Scientist: The target is bacterial corrinoid adenosyltransferase, with this sequence: MAKVTTGTGDTGYTGLLGEQRVPKYDPRPETFGTVDEATSALGLARATTNDPRVKEVIYHVQQELYLLMGELATPPENYEAMGLRITSEHVQSLENIEEELKLEVNIPNKFIIPGDSIGGAALDLARTIIRRSERMAVKLLHDGVIQNGEVVRYLNRLSDLIFVLARYVEVKSSLAQRPQEGE

The starting minibinder is: GEEEAERLYDEALADFIAAAQALRSVIDNGGPEGSPEYNEAMDEYVVAYKEVWDRFIELLEAQEASQ

Colleague: All structures and binding outcomes here are computed predictions, not laboratory measurements.

Scientist: Are p.Tyr9Ser and p.Gln63Trp together a neutral change for binding?

Colleague: Yes, they are predicted to be neutral. Binder position 9 has no steady target contact with either side chain. At binder position 63, glutamine rests against target Lys24, while tryptophan meets neighbouring Pro23 in a shifted pose, trading one loop contact for another. The starting design remains the incumbent, the best so far.

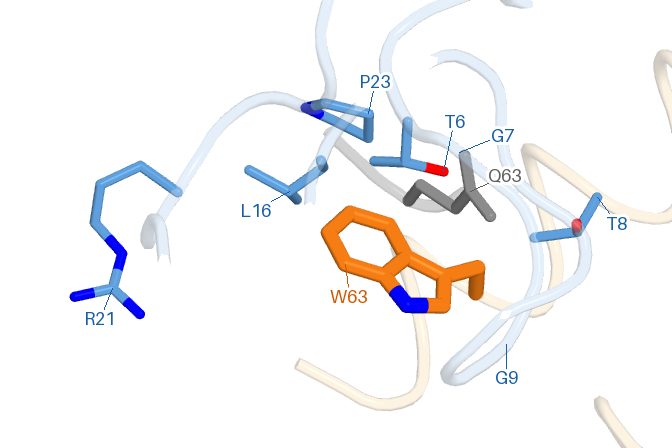
The p.Gln63Trp substitution, with the old side chain gray, the new one orange, and target residues including Arg21 and Pro23 blue. Here and below, any dashes link polar atoms that lie close in one sampled model; some don't hold up in repeat predictions, and the text doesn't count them.

Scientist: How does a binder with p.Arg24Lys and p.Val52Phe compare with the incumbent?

Colleague: It is predicted to outperform it, so both substitutions carry forward. Binder Lys24 still lies against target Gly83 and Leu84 but loses arginine's hydrogen bond to the target's Glu80 backbone. Binder Val52 has no steady partner, whereas phenylalanine reaches target Ala73 and Pro75, and the pose shifts. That added nonpolar contact is a plausible cause, though neither substitution is tested alone.

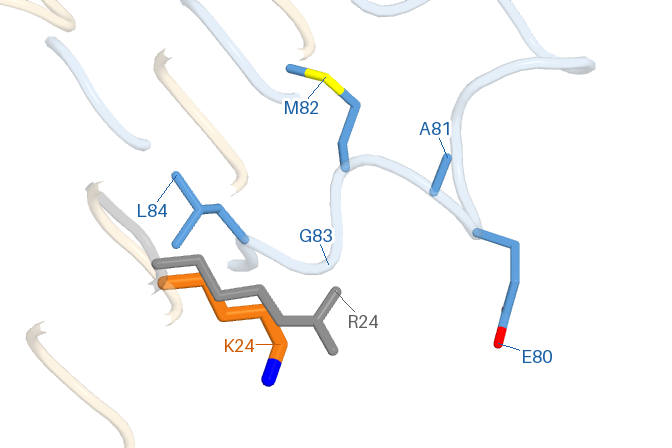
The p.Arg24Lys substitution beside target Glu80, Gly83 and Leu84.

Scientist: Do p.Asp10Glu and p.Ala20Gln compromise binding?

Colleague: Yes, predicted binding suffers, and both are dropped. Binder Asp10 forms a salt bridge with target Arg21 that the longer glutamate loses. Binder Ala20 sits against target Met82 and Leu84; glutamine gives up Leu84 and hydrogen-bonds to target Thr74. Binder Phe16 and Ile17 also lose touch with Met82. Disturbed packing there may contribute, but the two effects aren't separated.

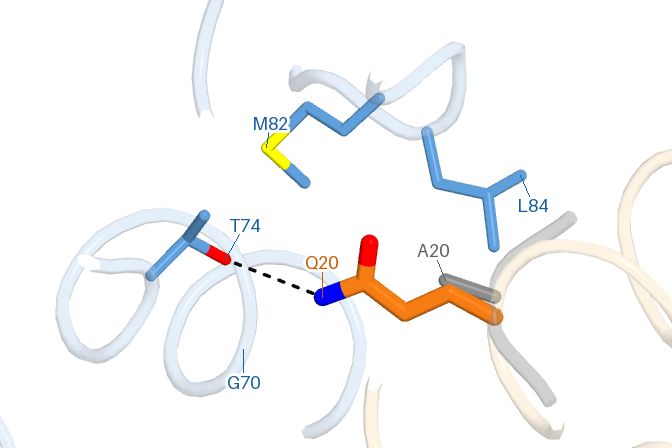
The p.Ala20Gln substitution among target Thr74, Met82 and Leu84.

Scientist: What does p.Ile17Val do to affinity?

Colleague: It has no discernible predicted effect. Valine is one carbon smaller but still reaches target Asn78 and Met82 from the binder's first helix, so that carbon seems dispensable. The incumbent keeps isoleucine.

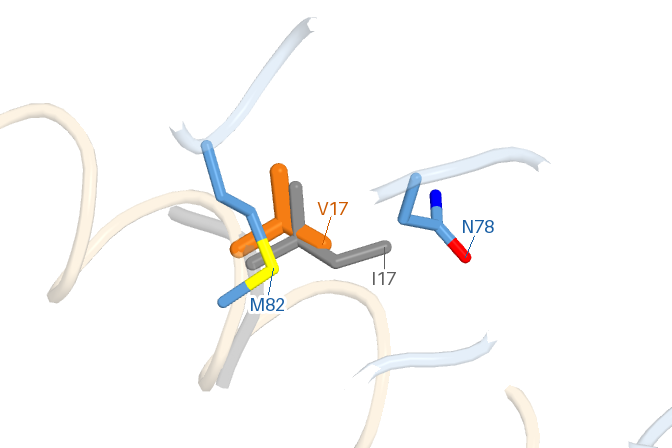
The p.Ile17Val substitution beside target Asn78 and Met82.

Scientist: Can you tell me whether p.Ala20Gln with p.Phe56Met improves or worsens binding?

Colleague: Neither; the prediction is neutral, and the incumbent stands. This time binder Gln20 retains both of alanine's partners, target Met82 and Leu84, so glutamine can be accommodated. In the binder's second helix, Met56 keeps phenylalanine's contacts with target Val22 and Phe32 but loses Asp26 and Pro29.

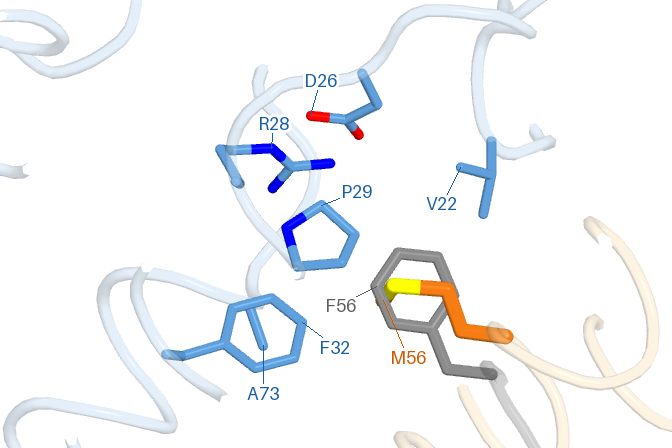
The p.Phe56Met substitution with target Val22, Asp26, Pro29 and Phe32.

Scientist: Would I regret ordering p.Asp10Glu alone?

Colleague: Not really; predicted binding is unchanged, and the incumbent stays. The salt bridge to target Arg21 disappears again, so its loss alone doesn't explain the earlier setback alongside p.Ala20Gln.

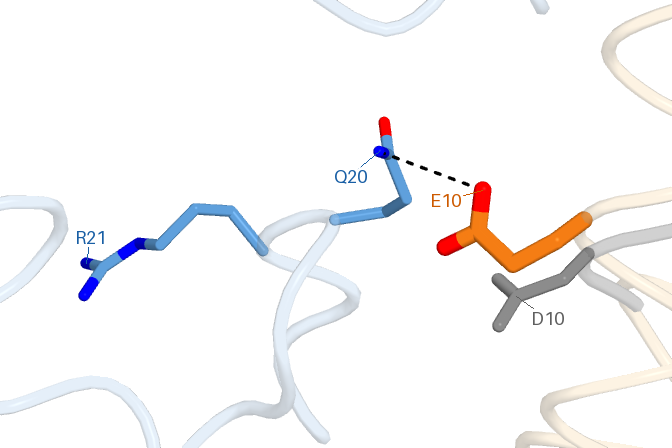
The p.Asp10Glu substitution near target Gln20 and Arg21.

Scientist: Is p.Gln67Tyr neutral as far as binding goes?

Colleague: Yes, according to the prediction. At the binder's tip, glutamine touches target Lys24. Tyrosine, in a shifted pose, lies along target Arg21, Val22 and Pro23 and hydrogen-bonds to the backbone of the first two. The extra contacts bring no evident benefit, and it isn't kept.

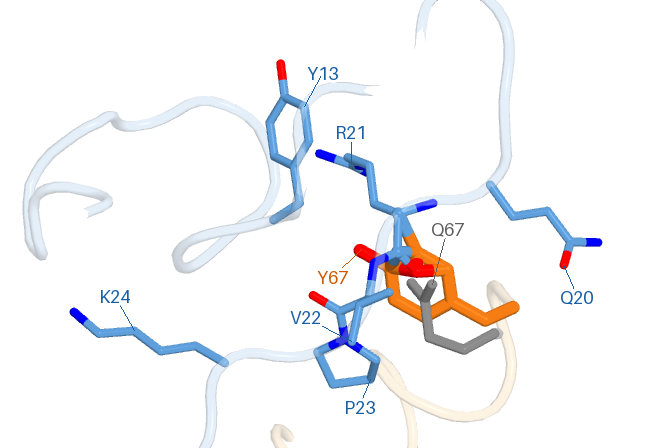
The p.Gln67Tyr substitution alongside target Arg21, Val22, Pro23 and Lys24.

Scientist: How do p.Phe16Pro and p.Gln21Trp fare against the incumbent?

Colleague: They are predicted to underperform it by a wide margin and are discarded. Binder Phe16 covers target Gly70 and Met82, while proline holds no steady contact. Binder Trp21 leans on target Ala81 and Met82, replacing glutamine's hydrogen bond to the Ala81 backbone. The pose shifts, and binder Lys24 and Tyr45 lose target Leu84. Proline lacks a backbone amide hydrogen and may distort the first helix, though the bulky tryptophan could also contribute.

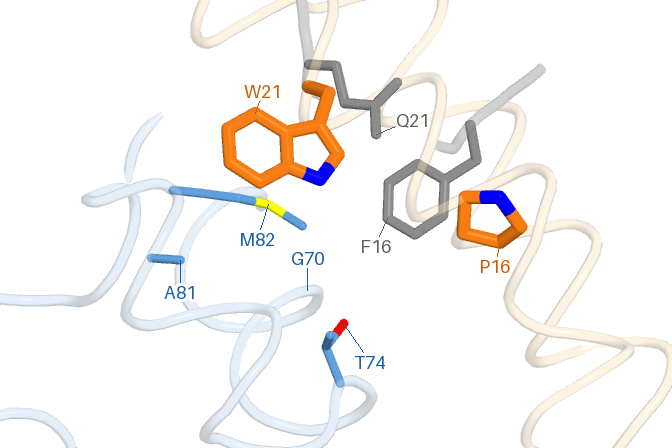
The p.Gln21Trp and p.Phe16Pro substitutions with target Gly70, Ala81 and Met82.

Scientist: Does combining p.Lys50Val and p.Phe52Leu compromise binding?

Colleague: No, it is predicted to match the incumbent, which stays. Binder Val50 loses lysine's hydrogen bond and packing with target Tyr66. Binder Leu52 only grazes target Ala73, where phenylalanine meets both Ala73 and Pro75. The pose shifts, but the contacts don't clearly explain why these losses are tolerated.

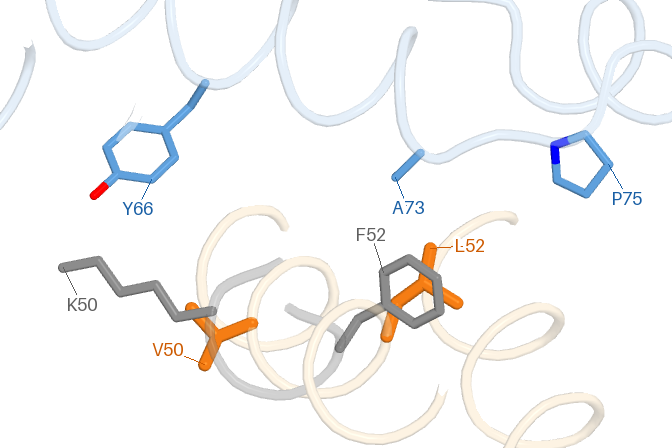
The p.Phe52Leu and p.Lys50Val substitutions with target Tyr66, Ala73 and Pro75.

Scientist: What is the effect of p.Gln21Arg on affinity?

Colleague: None is discernible in the prediction. Both side chains hydrogen-bond to the backbone of target Ala81, and arginine also rests against it. Either donor seems adequate, and the incumbent keeps glutamine.

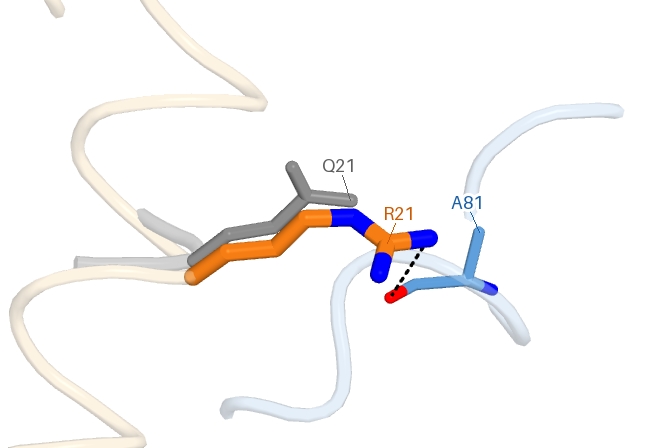
The p.Gln21Arg substitution beside target Ala81.

Scientist: Do p.Glu2Gln and p.Trp53Met improve or worsen binding?

Colleague: They improve predicted binding and make the new incumbent. Binder position 2 has no steady contact before or after. Binder Trp53 lies against target Phe32 and Gly33, whereas methionine meets Phe32 and Ala73. Binder Tyr45 also gains packing with target Tyr66 and a hydrogen bond to its backbone. A slimmer, flexible side chain may let the second helix settle better, although this round doesn't isolate it.

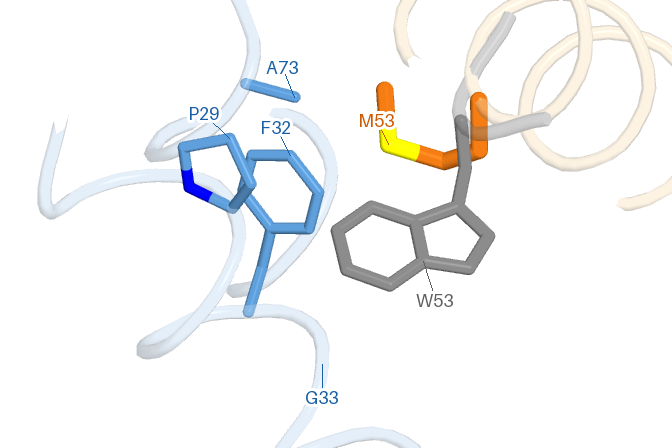
The p.Trp53Met substitution among target Phe32, Gly33 and Ala73.

Scientist: Is p.Met42Arg with p.Phe52Asn something I'd regret ordering?

Colleague: Probably; predicted binding gets worse, so neither is kept. Binder Met42 touches target Gln63 and Leu67; arginine hydrogen-bonds to target Tyr59 and Gln63 but leaves Leu67. Binder Asn52 only brushes target Ala73, phenylalanine's partner. Both substitutions exchange hydrophobic packing for polar groups, and the new bonds may not repay the cost of shedding water.

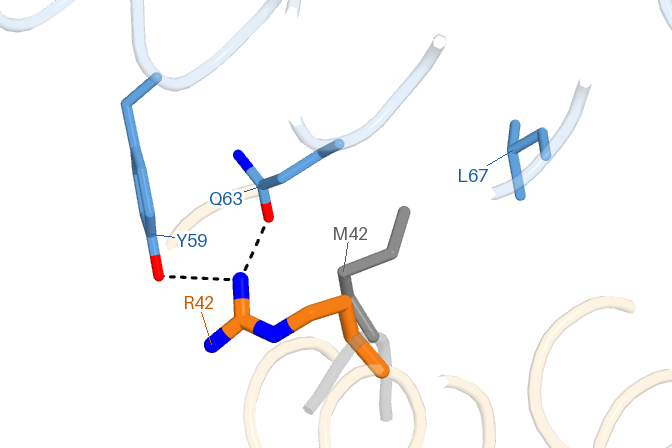
The p.Met42Arg substitution with target Tyr59, Gln63 and Leu67.

Scientist: Is p.Tyr49Leu a neutral change?

Colleague: No, it is predicted to be beneficial, and it joins the incumbent. Binder Leu49 meets the same target helix residues as tyrosine: Tyr66, Met69 and Gly70. Nearby, binder Met53 swaps target Ala73 for Met69, and binder Leu13 gains target Asn78. As the only substitution, leucine earns the credit. I infer that a compact aliphatic side chain fits this largely nonpolar patch better than a ring bearing a hydroxyl.

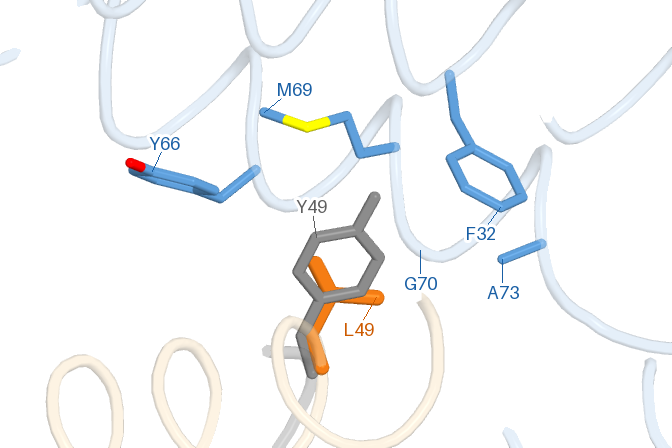
The p.Tyr49Leu substitution with target Tyr66, Met69 and Gly70.

Scientist: How does adding p.Phe56Met and p.Ile57Phe compare with that incumbent?

Colleague: It is expected to match it, so neither carries forward. Binder Phe56 spans target Asp26, Arg28, Pro29 and Phe32, while methionine meets just Val22 and Phe32. Binder Phe57 settles against Pro29 and Phe32, which isoleucine hardly reaches, so that patch of the target stays covered.

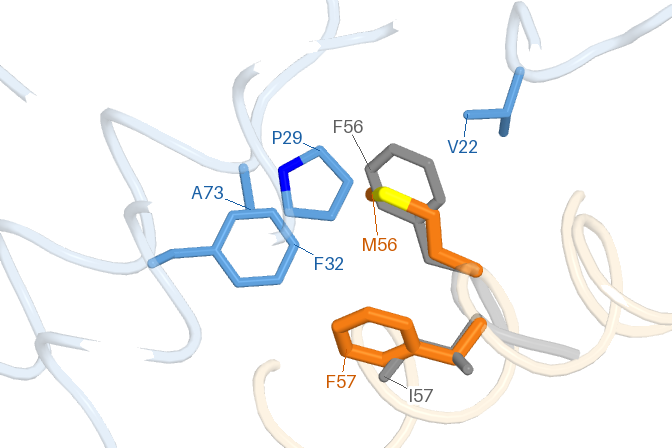
The p.Phe56Met and p.Ile57Phe substitutions near target Val22, Pro29 and Phe32, with the old binder laid onto the new pose.

Scientist: Do p.Leu49Trp and p.Phe56Asp compromise binding?

Colleague: Yes, predicted binding is far worse, and both are rejected. Binder Trp49 keeps target Tyr66 and Met69 but leaves Gly70 and extends to Phe32 and Asp36. Binder Asp56 loses phenylalanine's broad contact, just skimming target Pro29. Tryptophan may be too bulky, and aspartate may be unwelcome near target Asp26, but their shares can't be separated.

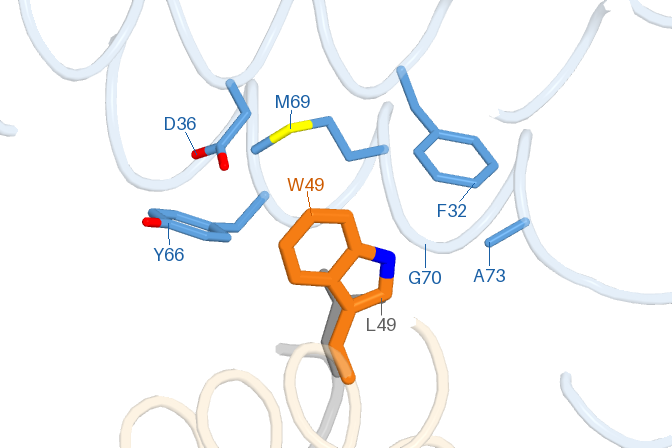
The p.Leu49Trp substitution among target Phe32, Asp36, Tyr66, Met69 and Gly70.

Scientist: How do p.Leu49His and p.Gln63Thr affect affinity?

Colleague: Predicted affinity decreases, so the incumbent holds. Binder His49 retains target Tyr66 and Met69 but loses Gly70. Binder Thr63 rests on target Lys24, which glutamine only grazes. A polar ring may suit leucine's nonpolar patch poorly, though a cost from threonine isn't excluded.

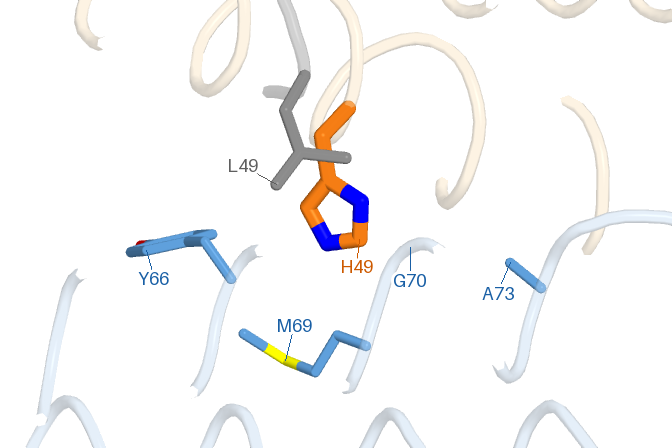
The p.Leu49His substitution beside target Tyr66, Met69 and Gly70.

Scientist: Can you tell me whether p.Lys50Asn with p.Phe56Asn improves or worsens binding to the target?

Colleague: Neither; it looks neutral in the prediction and isn't adopted. Binder Asn50 loses lysine's hydrogen bond to target Tyr66 and scarcely reaches it. Binder Asn56 keeps only target Phe32 among phenylalanine's partners. Neither original side chain appears essential, despite its contacts.

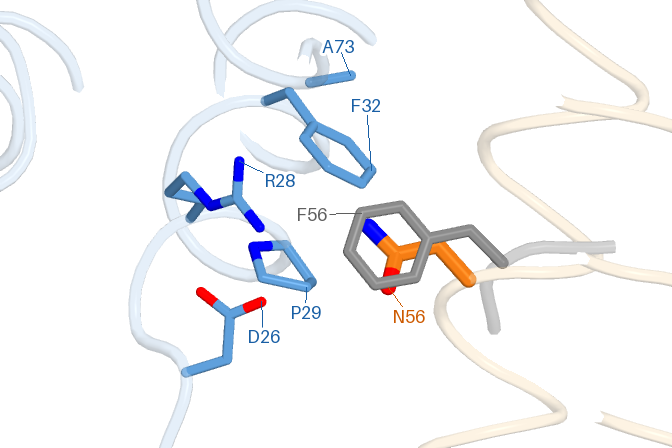
The p.Phe56Asn substitution with target Asp26, Arg28, Pro29 and Phe32.

Scientist: Would I regret ordering p.Leu49Tyr with p.Phe52Ile?

Colleague: Probably; predicted binding gets much worse, and the incumbent stays. Binder Tyr49 keeps leucine's partners, target Tyr66, Met69 and Gly70, but undoes a favorable substitution. Binder Ile52 loses target Ala73 and, like valine, has no steady contact. Poorer fit at one position and shorter reach at the other plausibly add up.

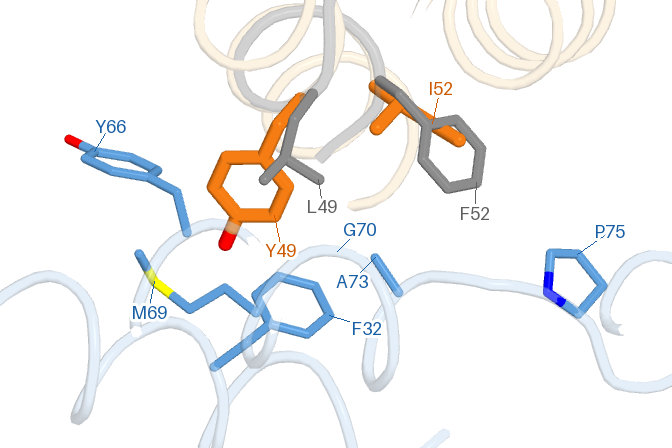
The p.Leu49Tyr and p.Phe52Ile substitutions with target Tyr66, Met69, Gly70 and Ala73.

Scientist: Which design is best overall?

Colleague: The one carrying p.Glu2Gln, p.Arg24Lys, p.Tyr49Leu, p.Val52Phe and p.Trp53Met. It is predicted to bind far better than the start, with a confidently modelled interface. Its sequence is: GQEEAERLYDEALADFIAAAQALKSVIDNGGPEGSPEYNEAMDEYVVALKEFMDRFIELLEAQEASQ

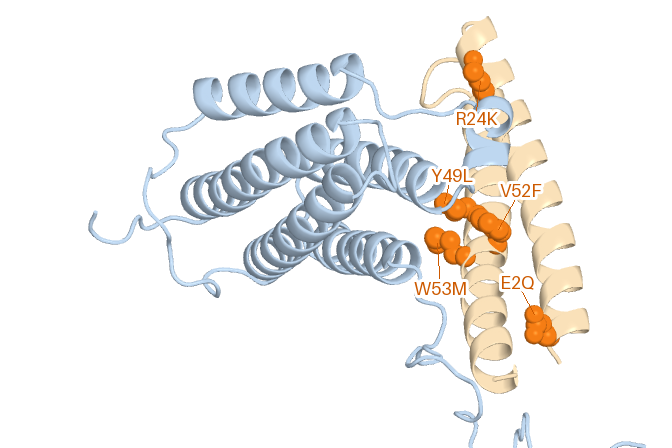
The whole final complex, with the target pale blue, the binder pale orange, and side chains that differ from the start as orange spheres.

Scientist: So what does this target want from a binder?

Colleague: The predictions favor well-fitted hydrophobic side chains on the binder's second helix. The clearest case is Leu49, against target Tyr66, Met69 and Gly70. Paired substitutions also support binder Phe52 reaching target Ala73, flexible Met53 meeting target Phe32 and Met69, and keeping Met42 beside target Gln63. On the first helix, binder Phe16, Ile17, Ala20 and Leu23 cover the target around Met82 and Leu84, and valine also serves at 17. Binder positions 10, 21, 50, 56 and 67 tolerate some change, and extra hydrogen bonds don't reliably help.

The predictions disfavor tyrosine at binder position 49. Judging only from pairs, they also argue against tryptophan or histidine there, proline at 16, arginine at 42, asparagine or beta-branched residues at 52, and aspartate at 56.